Side-chain swaps in a minibinder against an anti-sigma factor antagonist

The target was an anti-sigma factor antagonist, or possibly one domain of it. Its site was a mostly helical surface with adjoining loops, mixing hydrophobic, polar and charged side chains.

Target sequence: MALTIASREVDGVTVLDLNGRITLGEGSVQLREAVRDLISKGSKNILLNMGDVNYIDSSGLGELVSAFTTAKNQGASVKLLGLTKKVKDVLQLTKLYTVFDIYDDEASAIASYK

Starting 63-residue binder: SISDIADSVGMIFLDLDGRPNVLFEKGGKAVIERVSKEEAERVYEEHREEIEEYKRKADEVLQ

In silico complex, binder last:
Amino acid sequence: MALTIASREVDGVTVLDLNGRITLGEGSVQLREAVRDLISKGSKNILLNMGDVNYIDSSGLGELVSAFTTAKNQGASVKLLGLTKKVKDVLQLTKLYTVFDIYDDEASAIASYK
Amino acid sequence: SISDIADSVGMIFLDLDGRPNVLFEKGGKAVIERVSKEEAERVYEEHREEIEEYKRKADEVLQ
């Protein structure tokens, strides 16, 4: 099953609700294009809701890191919300857990952009 | 250079603008640094096994 992405605005933060798999091919490409589009349009506060992401491979991991890095370099901020245990374990094993700003609660994540 | 300061090297990647970056560990912290193409090539040559193991580790956990 590929990735689906829904966009919503909350208090000046663009929230992308991700559902499914962020893997080599369609899922990774969809995530890349969605984030690139937001940054190109001047979005500064981007929150990736990963509560329904149940699988990510090394390609998808690379896309997350690329999105974070590009946002930071362009004065935007990409943060993560609601990691599943499996995704959290991958980020810890790959030493990426400390790279991202990660939240368990949407209200707290939204407040962090102030 | 990155090889002089890194405790371990994890990933070399292109950002969304196509510029190379290195993810590495220094002092227990993950660091991402933008590098030239030449430096990226040097880091890969010097840390090839480490970088390939990082990729394998990620893929194994995700089975």

All structures and binding effects here were predictions from modelled interfaces, with nothing measured. Each candidate was built from and compared with the parent, meaning the best design up to that point. Swaps always refer to the binder.

1. L16N ranked worse. The binder's loop residue L16 had nestled among target R32, V35, R36, S66, A67 and T70, with backbone hydrogen bonds to R36 and T70. The candidate could not be placed reliably. Asparagine probably made a poor substitute against the nonpolar parts of that patch.

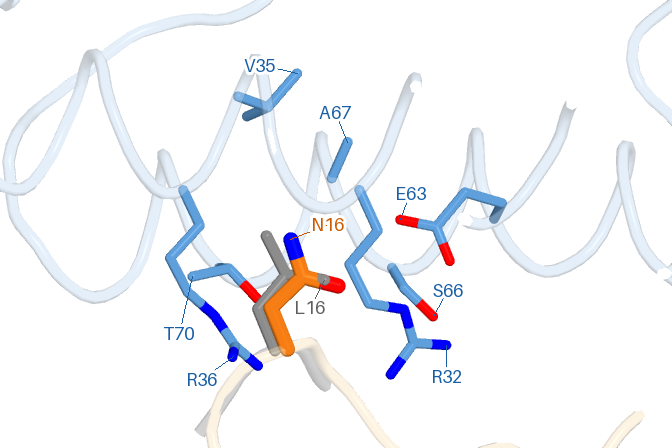
L16N beside target R32, V35, R36, E63, S66, A67 and T70, with the old side chain gray, the new one orange and target residues blue. In every panel, a dashed line is a polar contact in that particular model; the text follows the consensus of the predictions, so the two can differ.

2. L16T, Y54T and K55Q also ranked worse, leaving the binding mode uncertain. Threonine offered less bulk for the loop's patch, and in the binder's helix it removed a ring that had touched and hydrogen-bonded to target T94. Glutamine replaced a lysine lying against target S58. Any of these could have contributed.

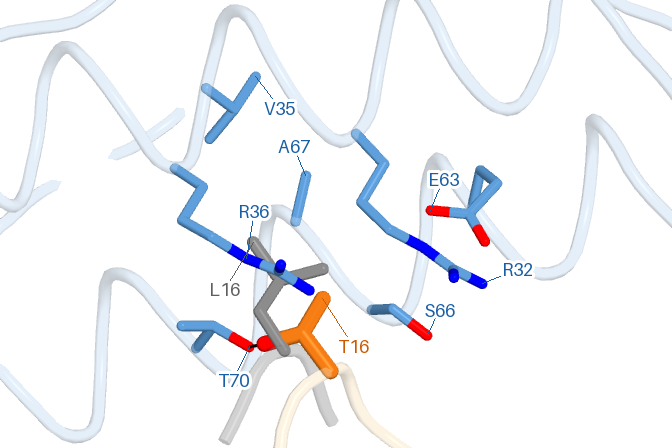
L16T with target R32, V35, R36, E63, S66, A67 and T70.

3. F13M, D15L and Q63M ranked far worse. In the binder's first strand, F13 had covered target V65, S66 and T69, and D15 had touched T69. The binder's terminal Q63 had made a backbone hydrogen bond to target K86. No dependable arrangement emerged, so losing the flat ring was only a plausible cause.

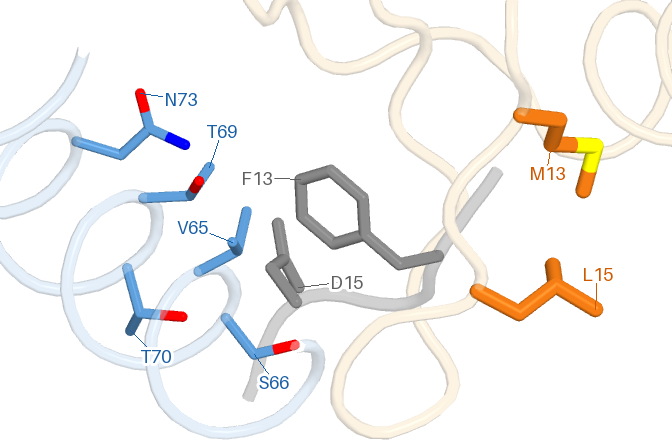
F13M and D15L laid onto the parent's pose, with target V65, S66, T69, T70 and N73.

4. With K57F, D59Y and L62E in the helix, the candidate ranked worse and had no trustworthy placement. Binder K57 had only grazed target L93, but D59 had hydrogen-bonded to target S58, and L62 had rested against target Y55, I56, D57 and V90. Glutamate probably suited that largely hydrophobic spot poorly, especially beside an aspartate.

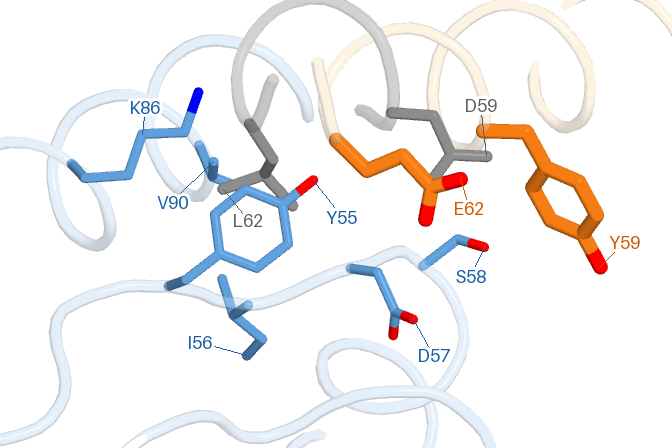
L62E and D59Y near target Y55, I56, D57, S58, K86 and V90.

5. D59S alone ranked worse. The binder's aspartate had hydrogen-bonded to both the backbone and the side chain of target S58. Serine is shorter and uncharged and may have been unable to do the same, though the modelled complex was too uncertain to tell.

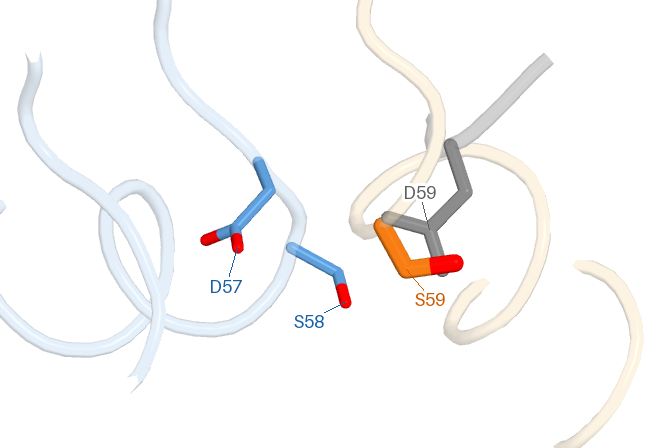
D59S laid onto the parent's pose, with target D57 and S58.

6. L62I ranked far better and became the parent. Of leucine's partners, the isoleucine kept only target Y55. Meanwhile binder A58 came against target S58, and binder D59 drew near the like-charged target D57. The helix may have settled differently, but these contacts did not explain so large a gain.

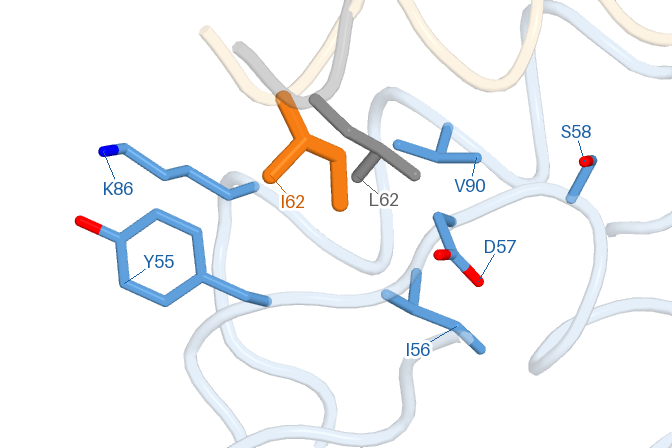
L62I with target Y55, I56, D57, S58, K86 and V90.

7. A58V, in the same helix, ranked far worse. Valine kept alanine's contact with target S58 and added T94, but binder M11, K55 and K57 lost their contacts with target G62, S58 and L93, respectively. With I62 one turn away, the extra bulk may have disturbed how the helix sat.

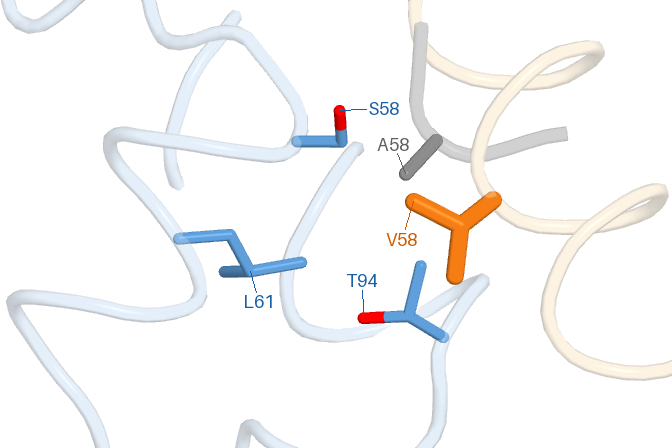
A58V beside target S58, L61 and T94.

8. E33R, A58V and I62L together ranked better, and all were carried forward. This time binder V58 reached target L61 and V90 as well as S58, while the restored L62 met target I56, D57, V87 and V90. Binder A30 gained contacts with target K95, L96 and T98, although binder Y54 lost its hydrogen bond. Valine apparently fitted better alongside leucine than isoleucine. Still, a role for E33R could not be excluded, even though neither residue at that strand position steadily touched the target.

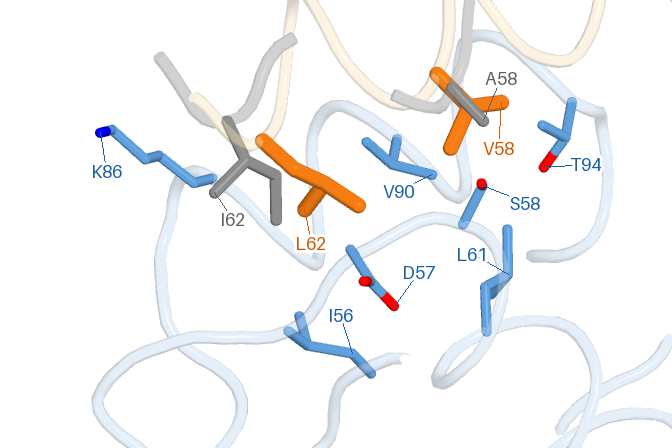
I62L and A58V with target I56, D57, S58, L61, K86, V90 and T94.

9. The combination F13L, D17Q and E25D ranked far worse. Leucine kept only target V65 from the ring's footprint, and glutamine lost the loop's hydrogen bond to target Q74. Binder D25 retained a salt bridge to target K95 but no longer lay against it. The whole binder shifted, pulling its L16 off target V35, S66 and A67, so the damage probably spread beyond the swapped positions.

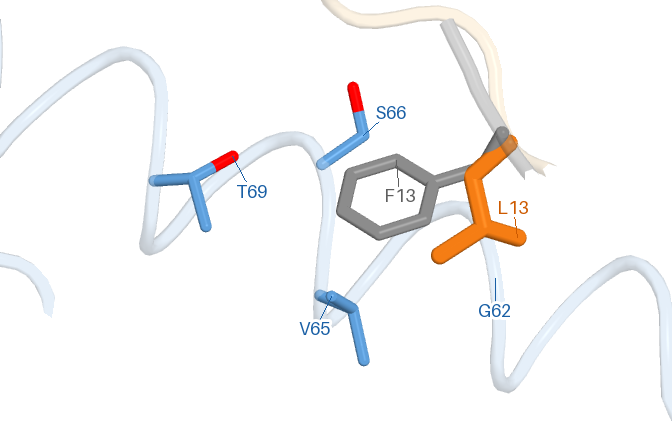
F13L against target G62, V65, S66 and T69.

10. M11F, D15Y and D59E ranked far worse, with no convincing bound arrangement. Binder M11 had brushed target G62, and the backbone of binder D15 had bonded to target R32. Two new rings may have crowded that strand, or the longer glutamate may have overshot the hydrogen bonds to target S58.

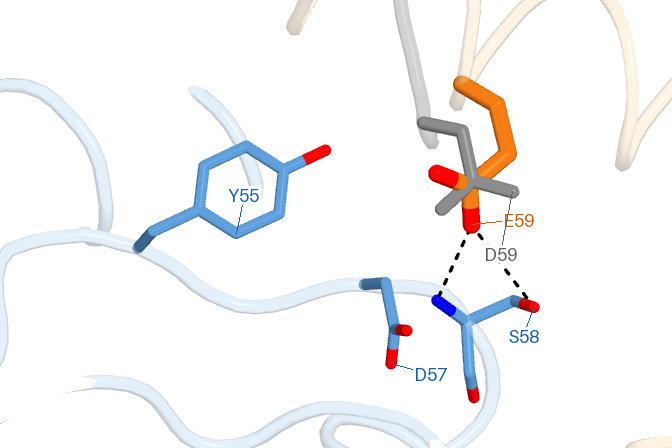
D59E near target Y55, D57 and S58.

11. The candidate carrying E25S, K55E and D59A ranked worse. In the binder's second strand, serine still touched target K95 but could not replace glutamate's salt bridge. Neither new helix residue held a steady contact, so the hydrogen bonds to target S58 disappeared. Both polar losses were plausible causes.

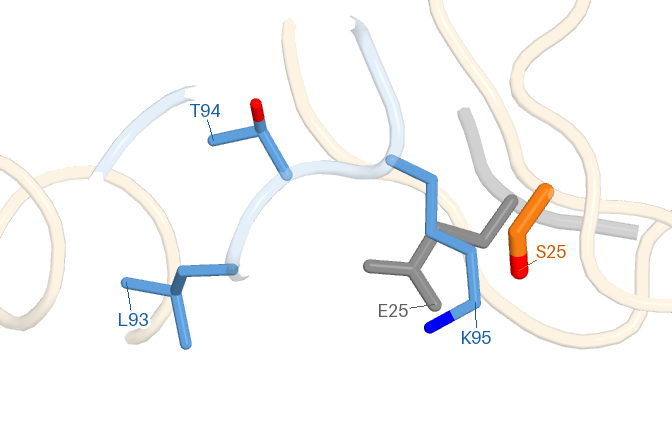
E25S with target L93, T94 and K95.

12. L16Y, Y54F and K55Y ranked better, giving a new parent. Binder Y16 covered the same patch as leucine and added a hydrogen bond to target E63, pairing a broad ring with a polar tip. Binder F54 stayed against target T94, where tyrosine had already stopped hydrogen-bonding, and binder Y55 leaned on target S58, which lysine had only skimmed. Binder M11 also regained target G62. No swap was tested alone, so the credit belonged to the set.

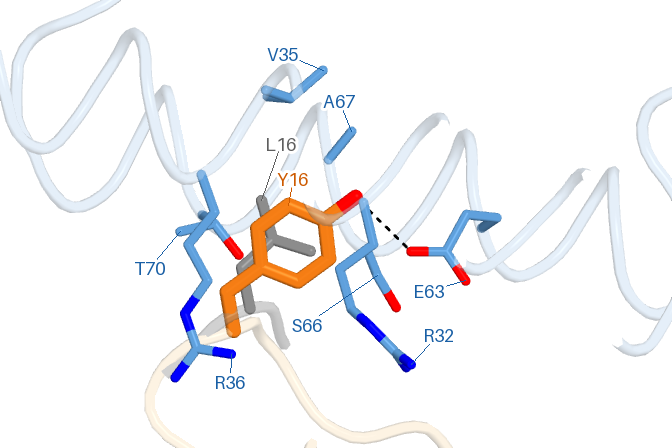
L16Y among target R32, V35, R36, E63, S66, A67 and T70.

13. On its own, E25D ranked worse. Aspartate still touched target K95, but the salt bridge was gone. It had managed that bridge in candidate 9's shifted pose, so the likely problem was reach: with the binder seated as it was here, glutamate's extra carbon helped bring the charges together.

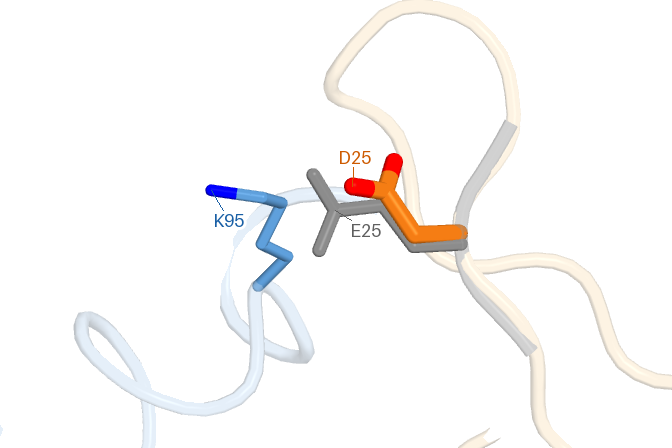
E25D beside target K95.

14. E25R, G28V and F54R ranked far worse. Binder R25 put a positive charge next to target K95, replacing attraction with likely repulsion. In the binder's loop, valine lost glycine's faint contacts with target K95 and T98, and binder R54 gave up the ring's contact with target T94. Binder K29 and A30 also slipped off target T98 and K95, suggesting that this whole edge had loosened.

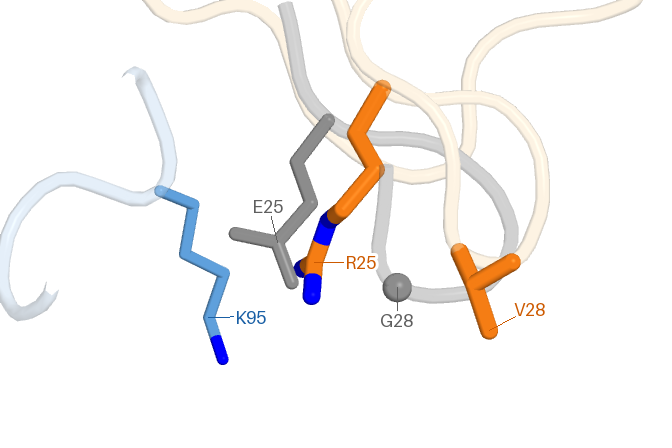
E25R and G28V near target K95.

15. For L14I, D15T and L23I, the ranking was far worse and the placement unresolved. Binder L14 had made a backbone hydrogen bond to target S66, D15 had touched target T70, and L23 had met target L96. All the replacements branch close to the backbone, which strands usually tolerate, so the cause remained unclear.

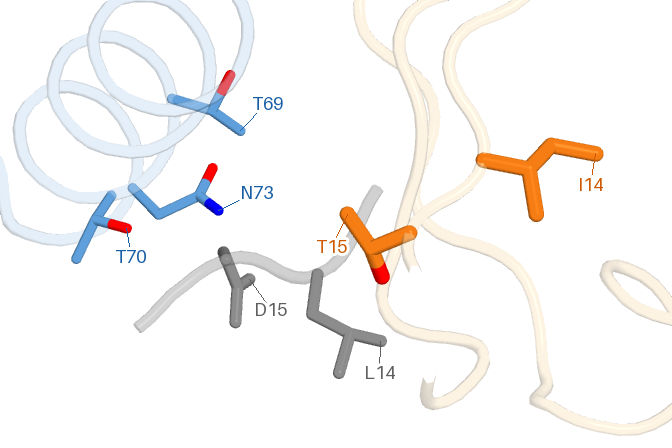
D15T and L14I laid onto the parent's pose, with target T69, T70 and N73.

16. D15E, Y16L and L62A ranked far worse and yielded no reliable complex. The swaps lengthened the binder's acid beside target T70, removed the hydroxyl that bonded to target E63, and cut back the side chain covering target I56, D57 and V90. Leucine at binder position 16 had served in earlier parents, which made the other swaps likelier reasons for the uncertain pose.

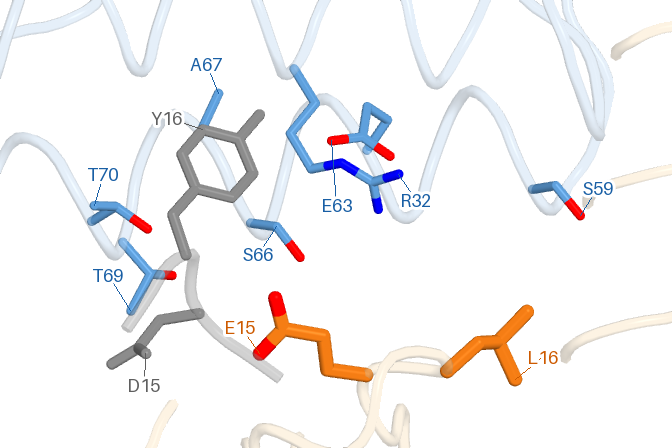
Y16L and D15E laid onto the parent's pose, with target R32, S59, E63, S66, A67, T69 and T70.

17. E25M, F54Y and K57R ranked worse. Binder Y54 recovered its hydrogen bond to the backbone of target T94, and binder R57 sat more fully against target L93. Methionine, however, touched target K95 without pairing with its charge. That loss, along with lost contacts from binder M11 and A30, may have outweighed the gains.

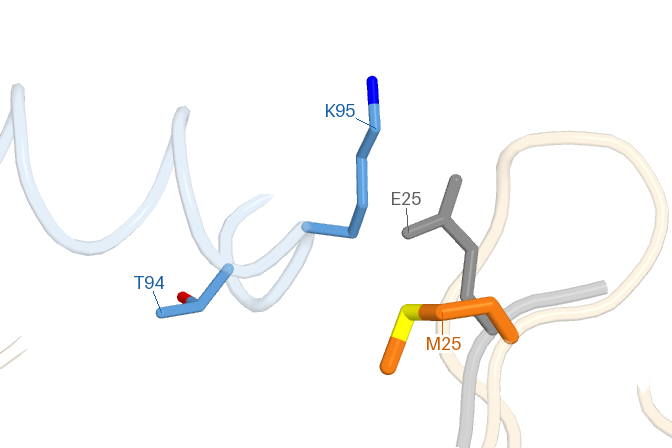
E25M with target T94 and K95.

18. L62I, applied to the current parent, ranked worse. Isoleucine kept target I56, D57 and V90, and added target Y55 and a backbone hydrogen bond to K86, so the contacts did not account for the drop. The same swap had helped greatly when binder position 58 was alanine. Together with candidates 7 and 8, this suggested that V58 and I62 were an awkward pair.

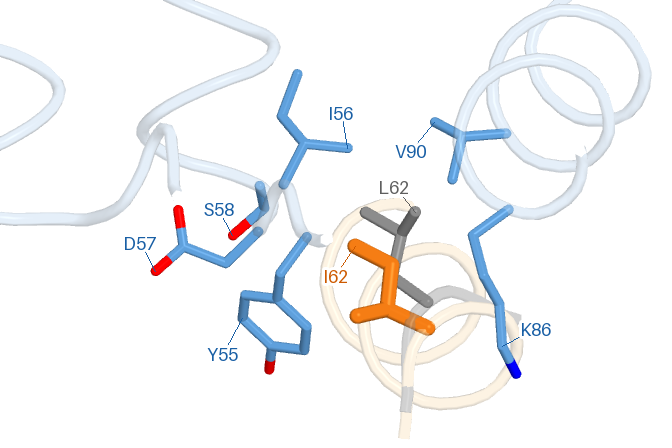
L62I beside target Y55, I56, D57, S58, K86 and V90.

19. M11Q, F13W and I32T ranked far worse, and the binder's position could not be established. Binder M11 and I32 had offered nonpolar surfaces to target G62 and F68, and both became polar. Tryptophan may also have been too large for the spot over target V65, S66 and T69, but these effects could not be separated.

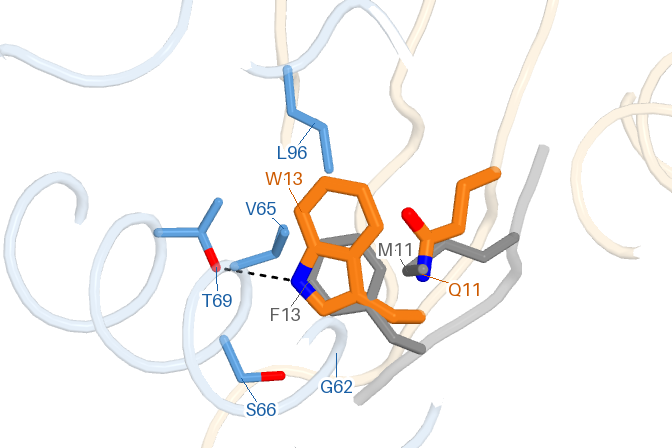
F13W and M11Q with target G62, V65, S66, T69 and L96.

The best design overall was candidate 12, which ranked far better than the start and had a confidently predicted interface. It carried L16Y, E33R, Y54F, K55Y and A58V, with position 62 back at leucine.

Final sequence: SISDIADSVGMIFLDYDGRPNVLFEKGGKAVIRRVSKEEAERVYEEHREEIEEFYRKVDEVLQ

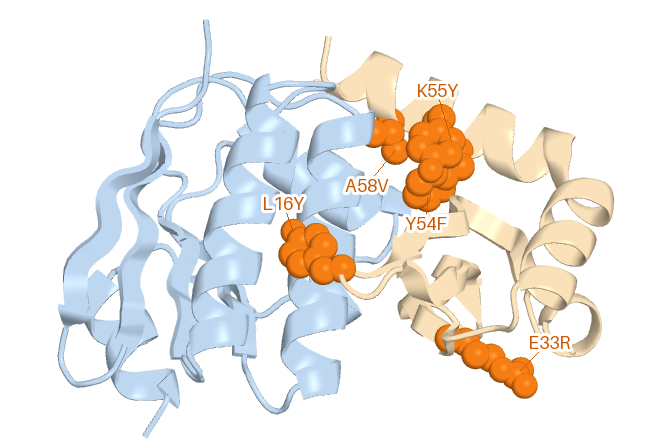
The final complex, with the target pale blue, the binder pale orange and side chains that differ from the start as orange spheres.

The predictions favored a large, mostly hydrophobic side chain at binder position 16, against the patch around target V35 and A67. Tyrosine could also reach target E63, whereas small polar residues fared badly. Phenylalanine at binder position 13 covered target V65, S66 and T69, and every candidate replacing it ranked far worse, though always with other swaps present. Binder L23 and I32 supplied further hydrophobic contact with target L96 and F68.

Two acids had the most direct support, since each was swapped alone: binder E25 for the salt bridge to target K95, and binder D59 for hydrogen bonds to target S58. The predictions argued against shortening, neutralizing or reversing the first, and against replacing the second.

Along the binder's helix, the favored design had rings at positions 54 and 55, against target T94 and S58, and aliphatic residues at 58 and 62, around target L61, V90 and I56. The latter were best chosen as a pair: A58 went well with I62, and V58 with L62, while V58 with I62 was the combination to avoid. A longer list of contacts did not by itself mean better predicted binding.